Client: My target is the phosphorelay protein of Thalassorhabdomicrobium marinisediminis: MSALAISDGLAPIRSRFLDLLDARQTAIHADLEFVFAHPERAGPALERIMADLHKIAGTSGTLGFADLGDRARRAEYAIADLLDAPSGPATPVYMLIIDVLEAALDILDPAT

The starting binder is a nanobody, numbered sequentially along its chain: EVQLVESGGGLVQAGGSLRLSCVASGIPLGPGTLAWYRQPPGNERDWVATIFSTTQFYADSVKGRFTVSRDNAKNTLYLQMNSLEPEDTATYYCWDHTNAIWGQGTLVTVSS

How does it sit?

Consultant: It lies against a helical face of the target, mainly through CDR2. Binder W47, T50, F52 and F57 cover a largely hydrophobic patch that includes target F36, M95 and I98. Binder S53, T54 and T55 hydrogen-bond to target E102, while the backbones of Q56 and Y58 bond to target H29 and E33, respectively. Framework K63 forms a salt bridge with that same E33, and H97 in CDR3 rests on target T91. Every structure here, and every gain, loss or unchanged result, is a computed estimate rather than a measurement.

Client: Binder F57 touches target H29, L32, E33, F36, I98 and L101. If the first trial is F57Y, what outcome for binding would you anticipate?

Consultant: A large predicted decline, with no reliable placement of the binder. Tyrosine adds only a hydroxyl, so I infer that this enclosed site lacks either the room or a hydrogen-bonding partner for it.

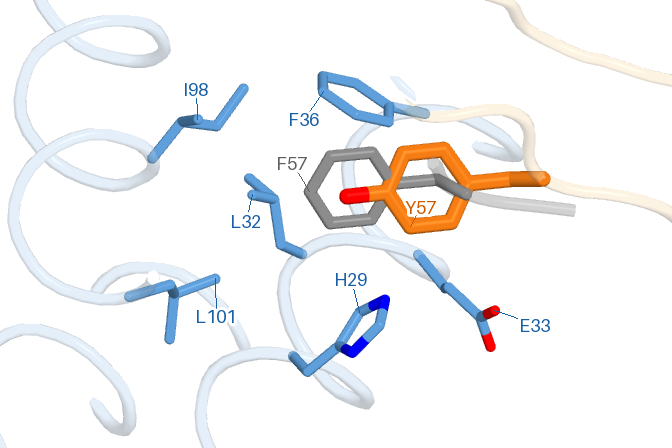
Binder F57Y among target H29, L32, E33, F36, I98 and L101, with the old side chain gray, the new one orange and target residues blue. These views use one predicted model apiece and draw its polar contacts as dashes; the text counts only contacts that most of the models share.

Client: Binder Y58 bonds to target E33 through its backbone, beside the site F57 fills. Is F57V with Y58S expected to push affinity up or down?

Consultant: Far down, in the prediction, and the binding arrangement becomes uncertain. Valine is probably too short to fill the ring's space, though this trial can't separate the two substitutions.

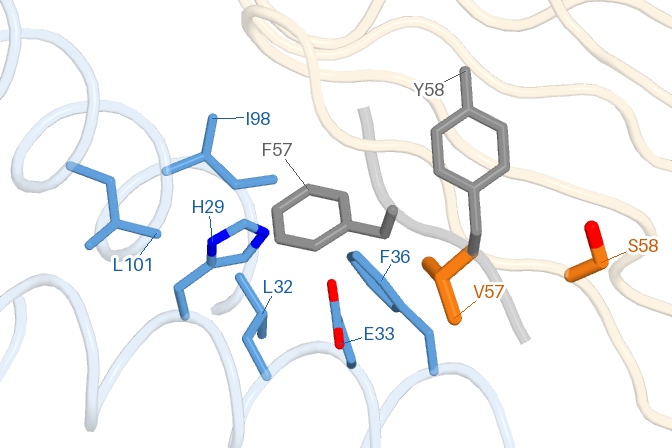
Binder F57V and Y58S, with target H29, L32, E33, F36, I98 and L101.

Client: Binder T50 rests against target F36. Is predicted binding preserved in the T50E variant?

Consultant: No, it's predicted to be greatly reduced, and no dependable pose emerges. A carboxylate pressed against that aromatic ring would likely shed water without gaining a compensating partner.

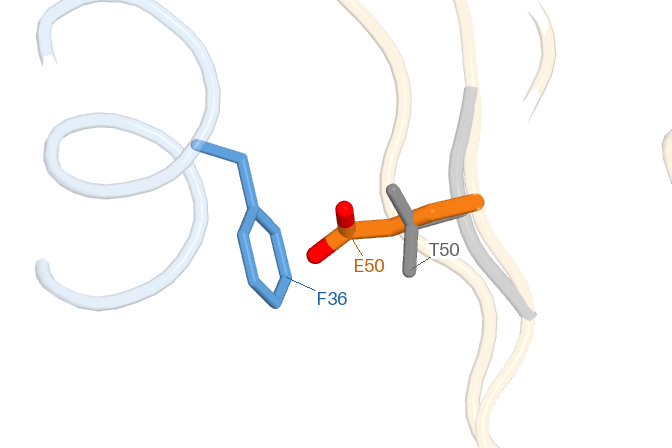
Binder T50E beside target F36, with the variant laid onto the earlier design's pose.

Client: Binder F52 lies against target M95 and I98, and S53 hydrogen-bonds to target E102. What would you anticipate from F52W with S53R?

Consultant: A steep decline in computed binding. W52 keeps the same partners, R53 touches target E102 and forms a salt bridge with target D99, and binder T54 gains a hydrogen bond to E102. Those contacts look favorable and don't explain the loss.

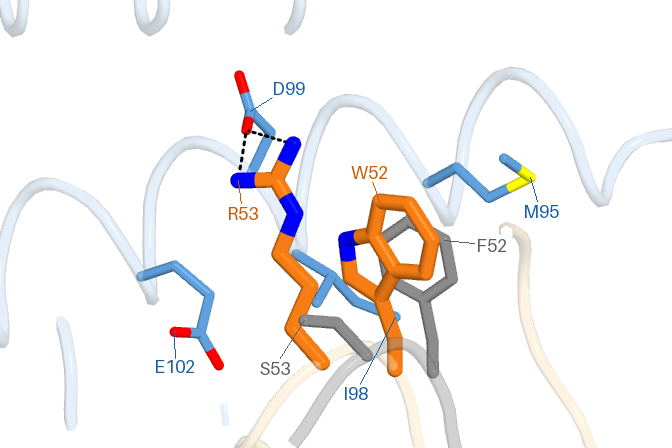
Binder F52W and S53R, with target M95, I98, D99 and E102.

Client: Binder T50 meets target F36, and the T54 backbone bonds to target E102. I'd welcome your opinion on which way T50I with T54S moves predicted affinity.

Consultant: Sharply down, as modelled. The binder shifts, leaving I50 only grazing target F36, M95 and I98, and S54 without a lasting contact. Binder T33 now reaches target I98 and E102, but W47 loses target E33 and A37, and F52 loses target M95. The bulkier isoleucine may displace the binding face, although it isn't tested alone.

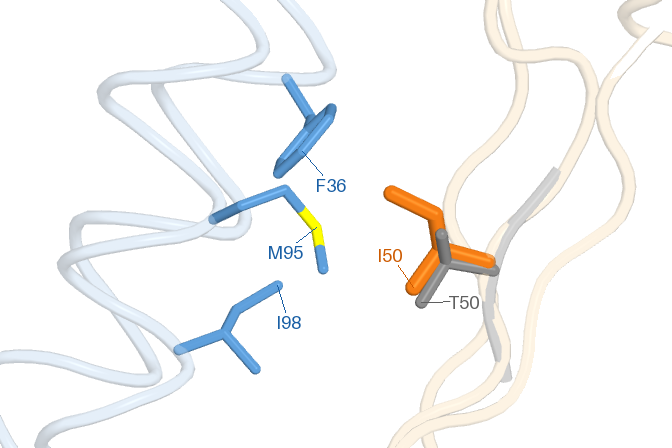
Binder T50I with target F36, M95 and I98, the old binder laid onto the new pose.

Client: Binder F52 touches target M95 and I98, T54 bonds to target E102, and F57 fills the site by target F36. Is binding expected to survive F52W, T54A and F57H together?

Consultant: No, it's predicted to fall a long way, with no trustworthy pose. Histidine may be too polar for position 57, and the other substitutions could contribute. The starting design remains the baseline.

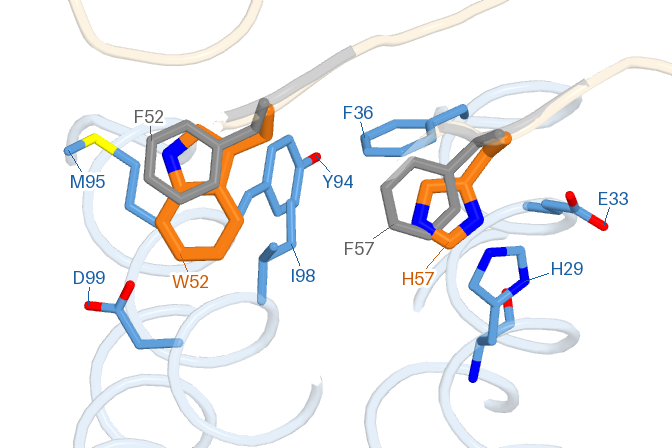
Binder F57H and F52W laid onto the earlier design's pose, near target H29, F36, M95 and I98.

Client: In CDR3, H97 leans on target T91, while T98 has no consistent partner. What would you expect from H97E with T98N?

Consultant: A predicted improvement, and both substitutions enter the baseline. E97 still rests on target T91 and now hydrogen-bonds to it, while N98 has no stable contact. A carboxylate is a good acceptor for a threonine hydroxyl, which may explain the gain, but an effect of N98 on the loop can't be excluded.

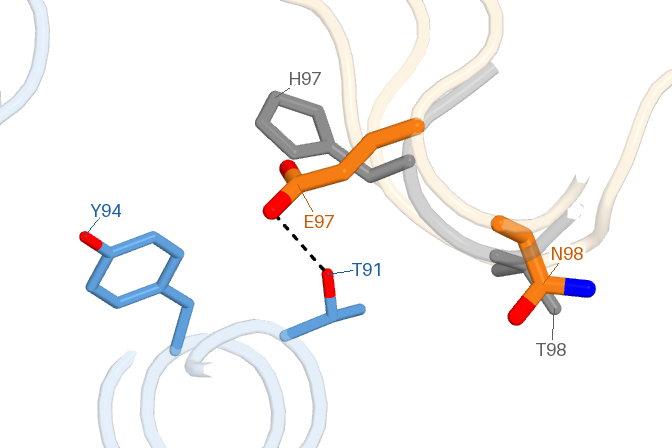
Binder H97E and T98N, with target T91 and Y94.

Client: Binder F52 still sits on target M95 and I98. Does F52Y push computed affinity up or down?

Consultant: Up, by the prediction, so Y52 is carried forward. The ring keeps both contacts and adds a hydrogen bond to target D99. The hydroxyl seems to suit this position because it lies at the edge of the hydrophobic patch, with a polar partner in reach.

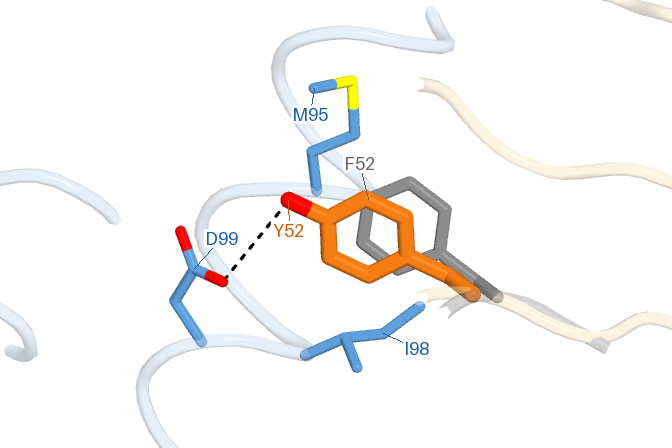
Binder F52Y, with target M95, I98 and D99.

Client: Binder P31 grazes target M95, Y52 has that bond to D99, and the Y58 backbone bonds to target E33. Is predicted binding preserved with P31S, Y52F and Y58E?

Consultant: No, it's computed to be much weaker. S31 has no regular contact, and E58 keeps the backbone bond. F52 touches target F36, Y94, M95 and I98 but can't bond to D99, and binder T55 loses some of its hold on target E102. Undoing the previous gain probably accounts for part of the drop; losing proline's rigidity or placing an acid near target E33 might add to it.

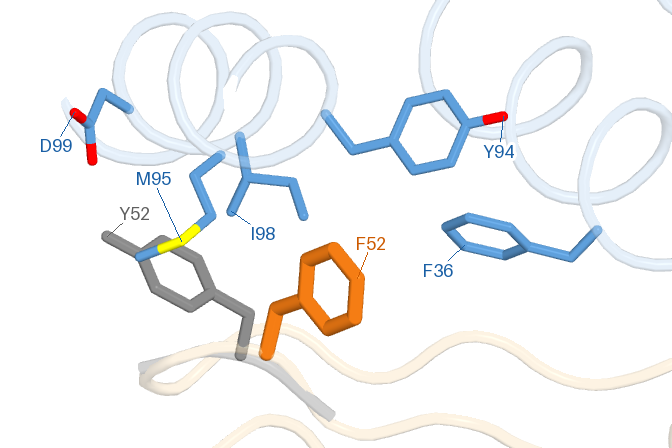
Binder Y52F, with target F36, Y94, M95, I98 and D99.

Client: Binder G32 brushes target M95, and T54 bonds to target E102 through backbone and side chain. What would you anticipate from G32S with T54S?

Consultant: Essentially no predicted change, so the baseline stays. S32 finds no lasting partner, and S54 keeps both kinds of bond, presumably because it retains the hydroxyl. That also points toward T50I as the likelier culprit in the earlier pairing with T54S.

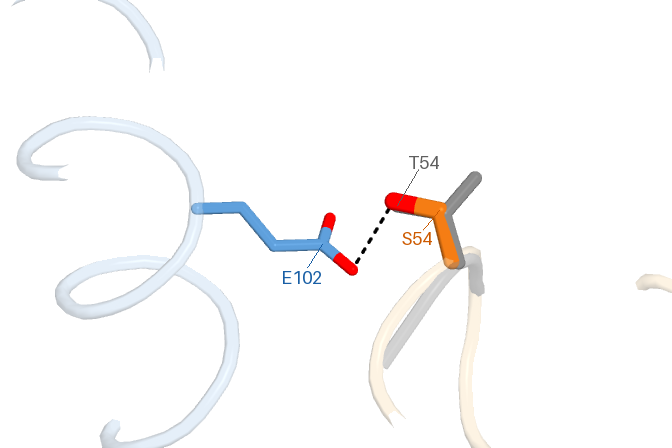
Binder T54S beside target E102.

Client: Binder Y52 contacts target M95, I98 and D99, and E97 rests on target T91. Which way would you expect Y52T with E97T to move affinity?

Consultant: Down, as computed. T52 keeps target I98 and bonds to E102, while binder T97 and T33 meet target M95. Binder T50 loses target F36, T55 loses target I98, and T54 loses its backbone bond to E102. Removing the ring plausibly unsettles CDR2, though E97T may share the blame.

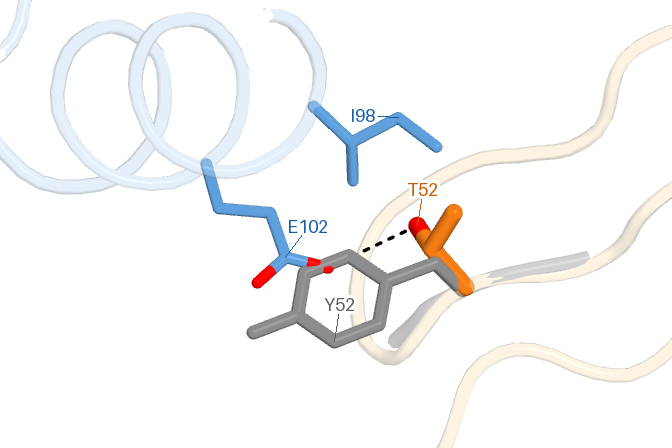
Binder Y52T with target I98 and E102, the old binder laid onto the new pose.

Client: Binder Y58 has its backbone bond to target E33. Is modelled binding preserved in the Y58L variant?

Consultant: Yes, it's predicted to be essentially preserved, and the baseline keeps Y58. Leucine makes the same bond. A contact through the main chain apparently doesn't need the aromatic ring.

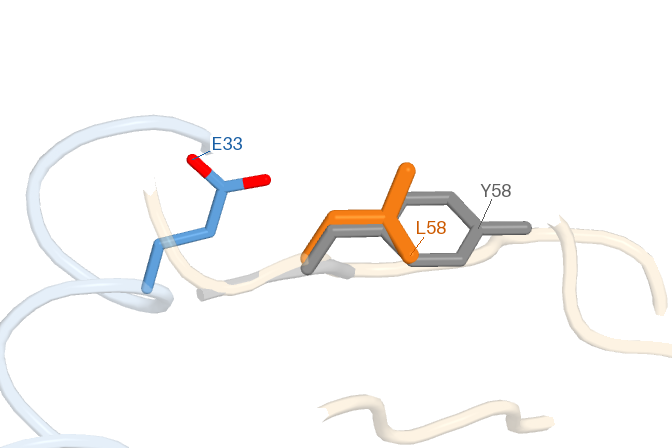
Binder Y58L beside target E33.

Client: Binder G32 skims target M95, while Y52 and F57 cover the patch around target I98 and F36. What outcome would you anticipate for G32Y, Y52R and F57R?

Consultant: A severe predicted decline, without a credible pose. Both arginines would put charge against largely nonpolar surface, which is probably costly despite the target's nearby acids. The added bulk at binder position 32 can't be judged separately.

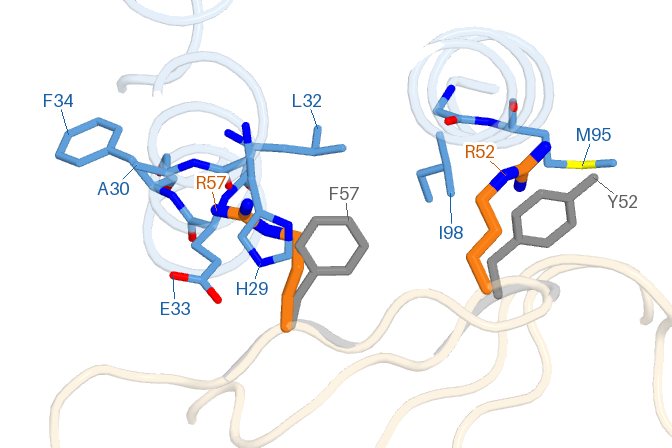
Binder F57R and Y52R laid onto the earlier design's pose, near target H29, L32, E33, M95 and I98.

Client: Take those two binder rings again, Y52 reaching target D99 and F57 spanning from target H29 to I98 and L101. Does Y52F with F57L send expected affinity up or down?

Consultant: Down, according to the prediction. F52 lies against target F36, Y94, M95 and I98, without the D99 bond. L57 keeps target H29, L32 and F36 but no longer reaches E33, I98 or L101. Leucine seems hydrophobic enough to support a pose while filling the site less completely. Its own cost is unclear, since Y52F already reverses a gain.

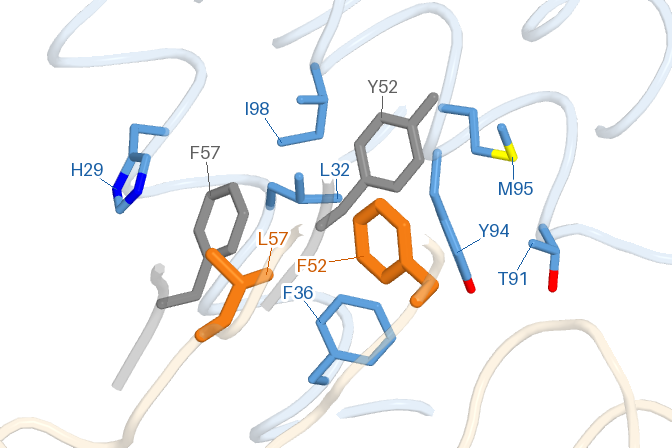
Binder F57L and Y52F, with target H29, L32, F36, Y94, M95 and I98.

Client: Binder Y52 meets target M95, I98 and D99, while S53 and T54 bond to target E102. Is binding predicted to hold with Y52H, S53K and T54P?

Consultant: No, the computed loss is large. K53 forms a salt bridge with target E102, but H52 keeps only target I98, P54 scarcely reaches E102, and binder T55 loses its backbone bond and packing there. Proline has no backbone NH to donate and may distort the loop, which one salt bridge seems unable to offset.

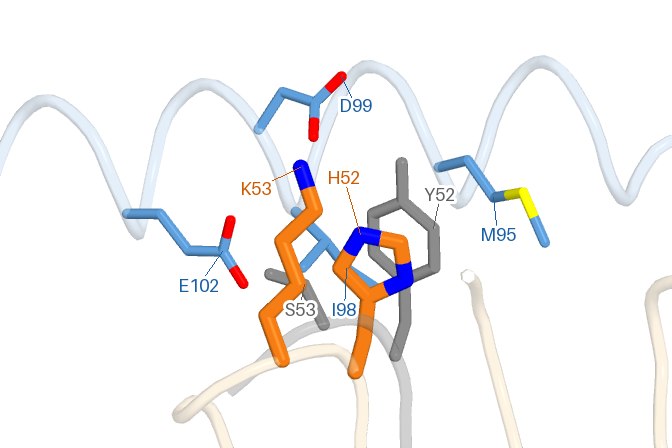
Binder Y52H and S53K, with target M95, I98, D99 and E102.

Client: Binder T33 only brushes target T91 and I98, T54 bonds to target E102, and A100 has no regular partner. What would you anticipate from T33I, T54R and A100K?

Consultant: An improvement in predicted binding, and all three join the baseline. I33 settles against target Y94 and M95. R54 keeps the backbone bond, lies along target E102 and forms salt bridges with E102 and D106. K100 hydrogen-bonds to target T91. Each side chain appears to suit its surroundings, so none can take sole credit.

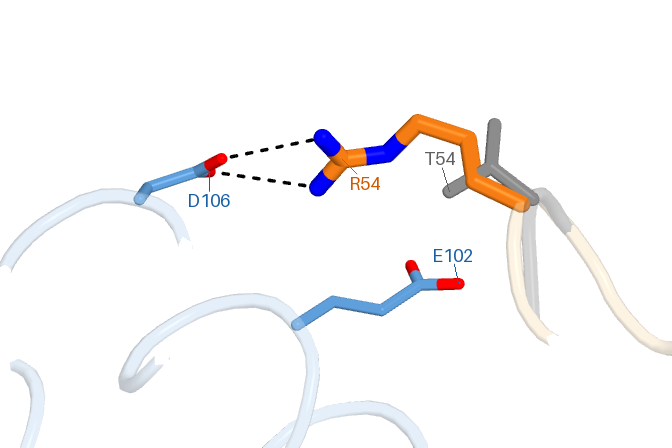
Binder T54R, with target E102 and D106.

Client: In this baseline, binder G32 grazes target M95, and Y52 rests on target M95 and I98, its D99 bond no longer evident. Does G32L with Y52D raise or lower predicted affinity?

Consultant: It's predicted to lower it. Binder L32 makes no sustained contact, and D52 keeps target I98 but sits close to the negative E102. Binder R54 trades its salt bridge with E102 for a bond to that residue's backbone, and T55 loses target I98 and its own backbone bond to E102. Charge repulsion and the missing ring are the likely causes.

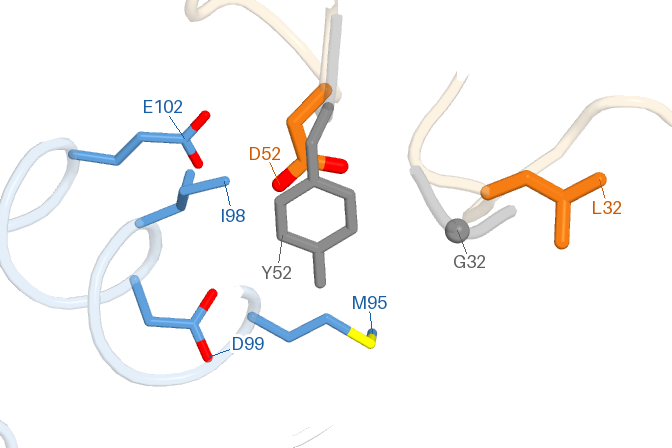
Binder Y52D and G32L, with target M95, I98, D99 and E102.

Client: Binder N98 lightly touches target T91 and M95. Is binding expected to be preserved with N98I?

Consultant: Yes, essentially unchanged in the prediction, and N98 stays. The isoleucine only skims target T91, so this position is probably too peripheral for extra hydrophobic surface to help.

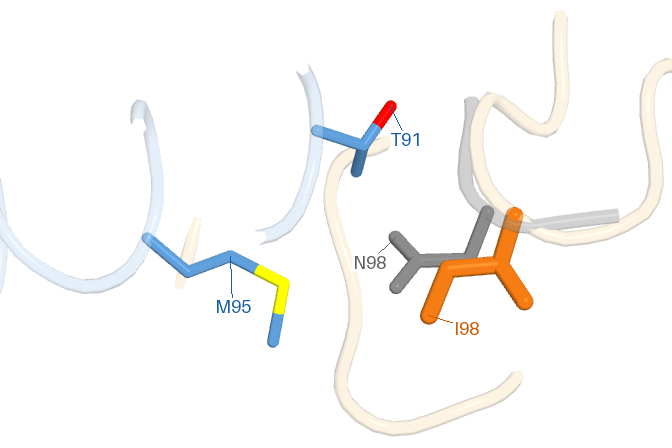
Binder N98I, with target T91 and M95.

Client: Binder S53 bonds to target E102, R54 pairs with target E102 and D106, and F57 occupies the site by target F36. What would you anticipate from S53A, R54S and F57N?

Consultant: A major predicted decline, with no convincing pose. The trial removes a hydroxyl and a positive charge from beside the target's acids and puts a small polar amide in the hydrophobic site. Any of these could contribute.

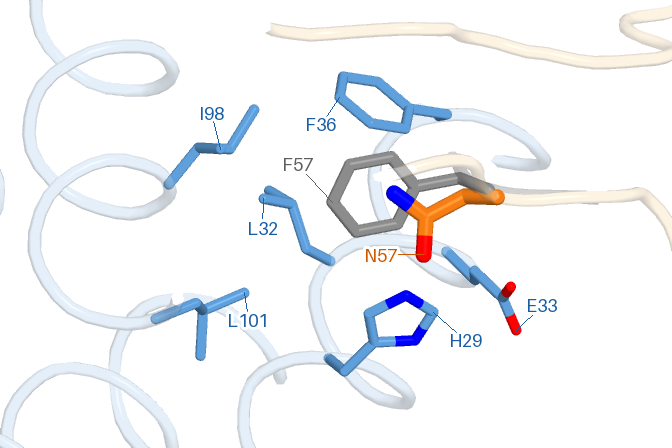
Binder F57N laid onto the earlier design's pose, among target H29, L32, E33, F36, I98 and L101.

Client: Which design comes out best overall?

Consultant: The baseline carrying T33I, F52Y, T54R, H97E, T98N and A100K. It has a confidently modelled interface and is predicted to bind far better than the start. Its sequence is: EVQLVESGGGLVQAGGSLRLSCVASGIPLGPGILAWYRQPPGNERDWVATIYSRTQFYADSVKGRFTVSRDNAKNTLYLQMNSLEPEDTATYYCWDENNKIWGQGTLVTVSS

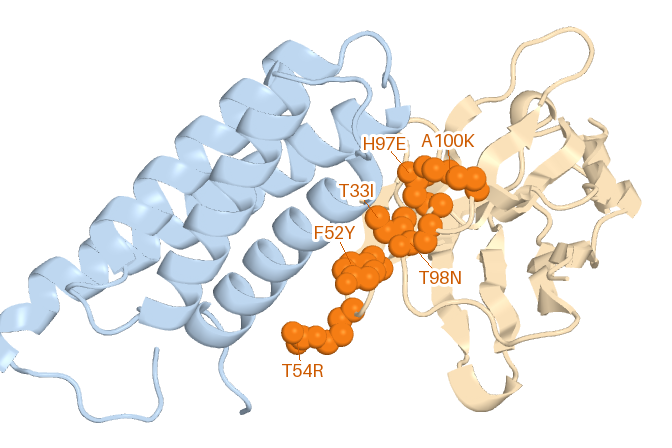
The whole final complex, with the target pale blue, the binder pale orange and side chains that differ from the start as orange spheres.

Client: So what does this target want from a binder?

Consultant: The predictions favor a hydrophobic center with polar partners around it, supplied mostly by CDR2. They favor phenylalanine at binder position 57, where even an added hydroxyl is costly, and tyrosine at 52 against target M95 and I98, although its bond to D99 is absent from the final model. Binder W47 and the small T50 cover target F36.

Around that center, they favor binder positions 53 to 55 hydrogen-bonding to target E102, with serine at 53 and a backbone NH available at 54. Arginine at 54 facing the target's acids, isoleucine at 33 and lysine at 100 are favored as a group, as is glutamate at 97, beside target T91, paired with N98. Binder positions 58 and 98 tolerate leucine and isoleucine, respectively.

They disfavor the variants with larger side chains at binder position 50, charged or small residues at 52 or 57, tryptophan at 52, long basic residues at 53 or proline at 54, though most of these appear only in combinations. New polar contacts seem most useful when the aromatic packing and the backbone bonds stay intact.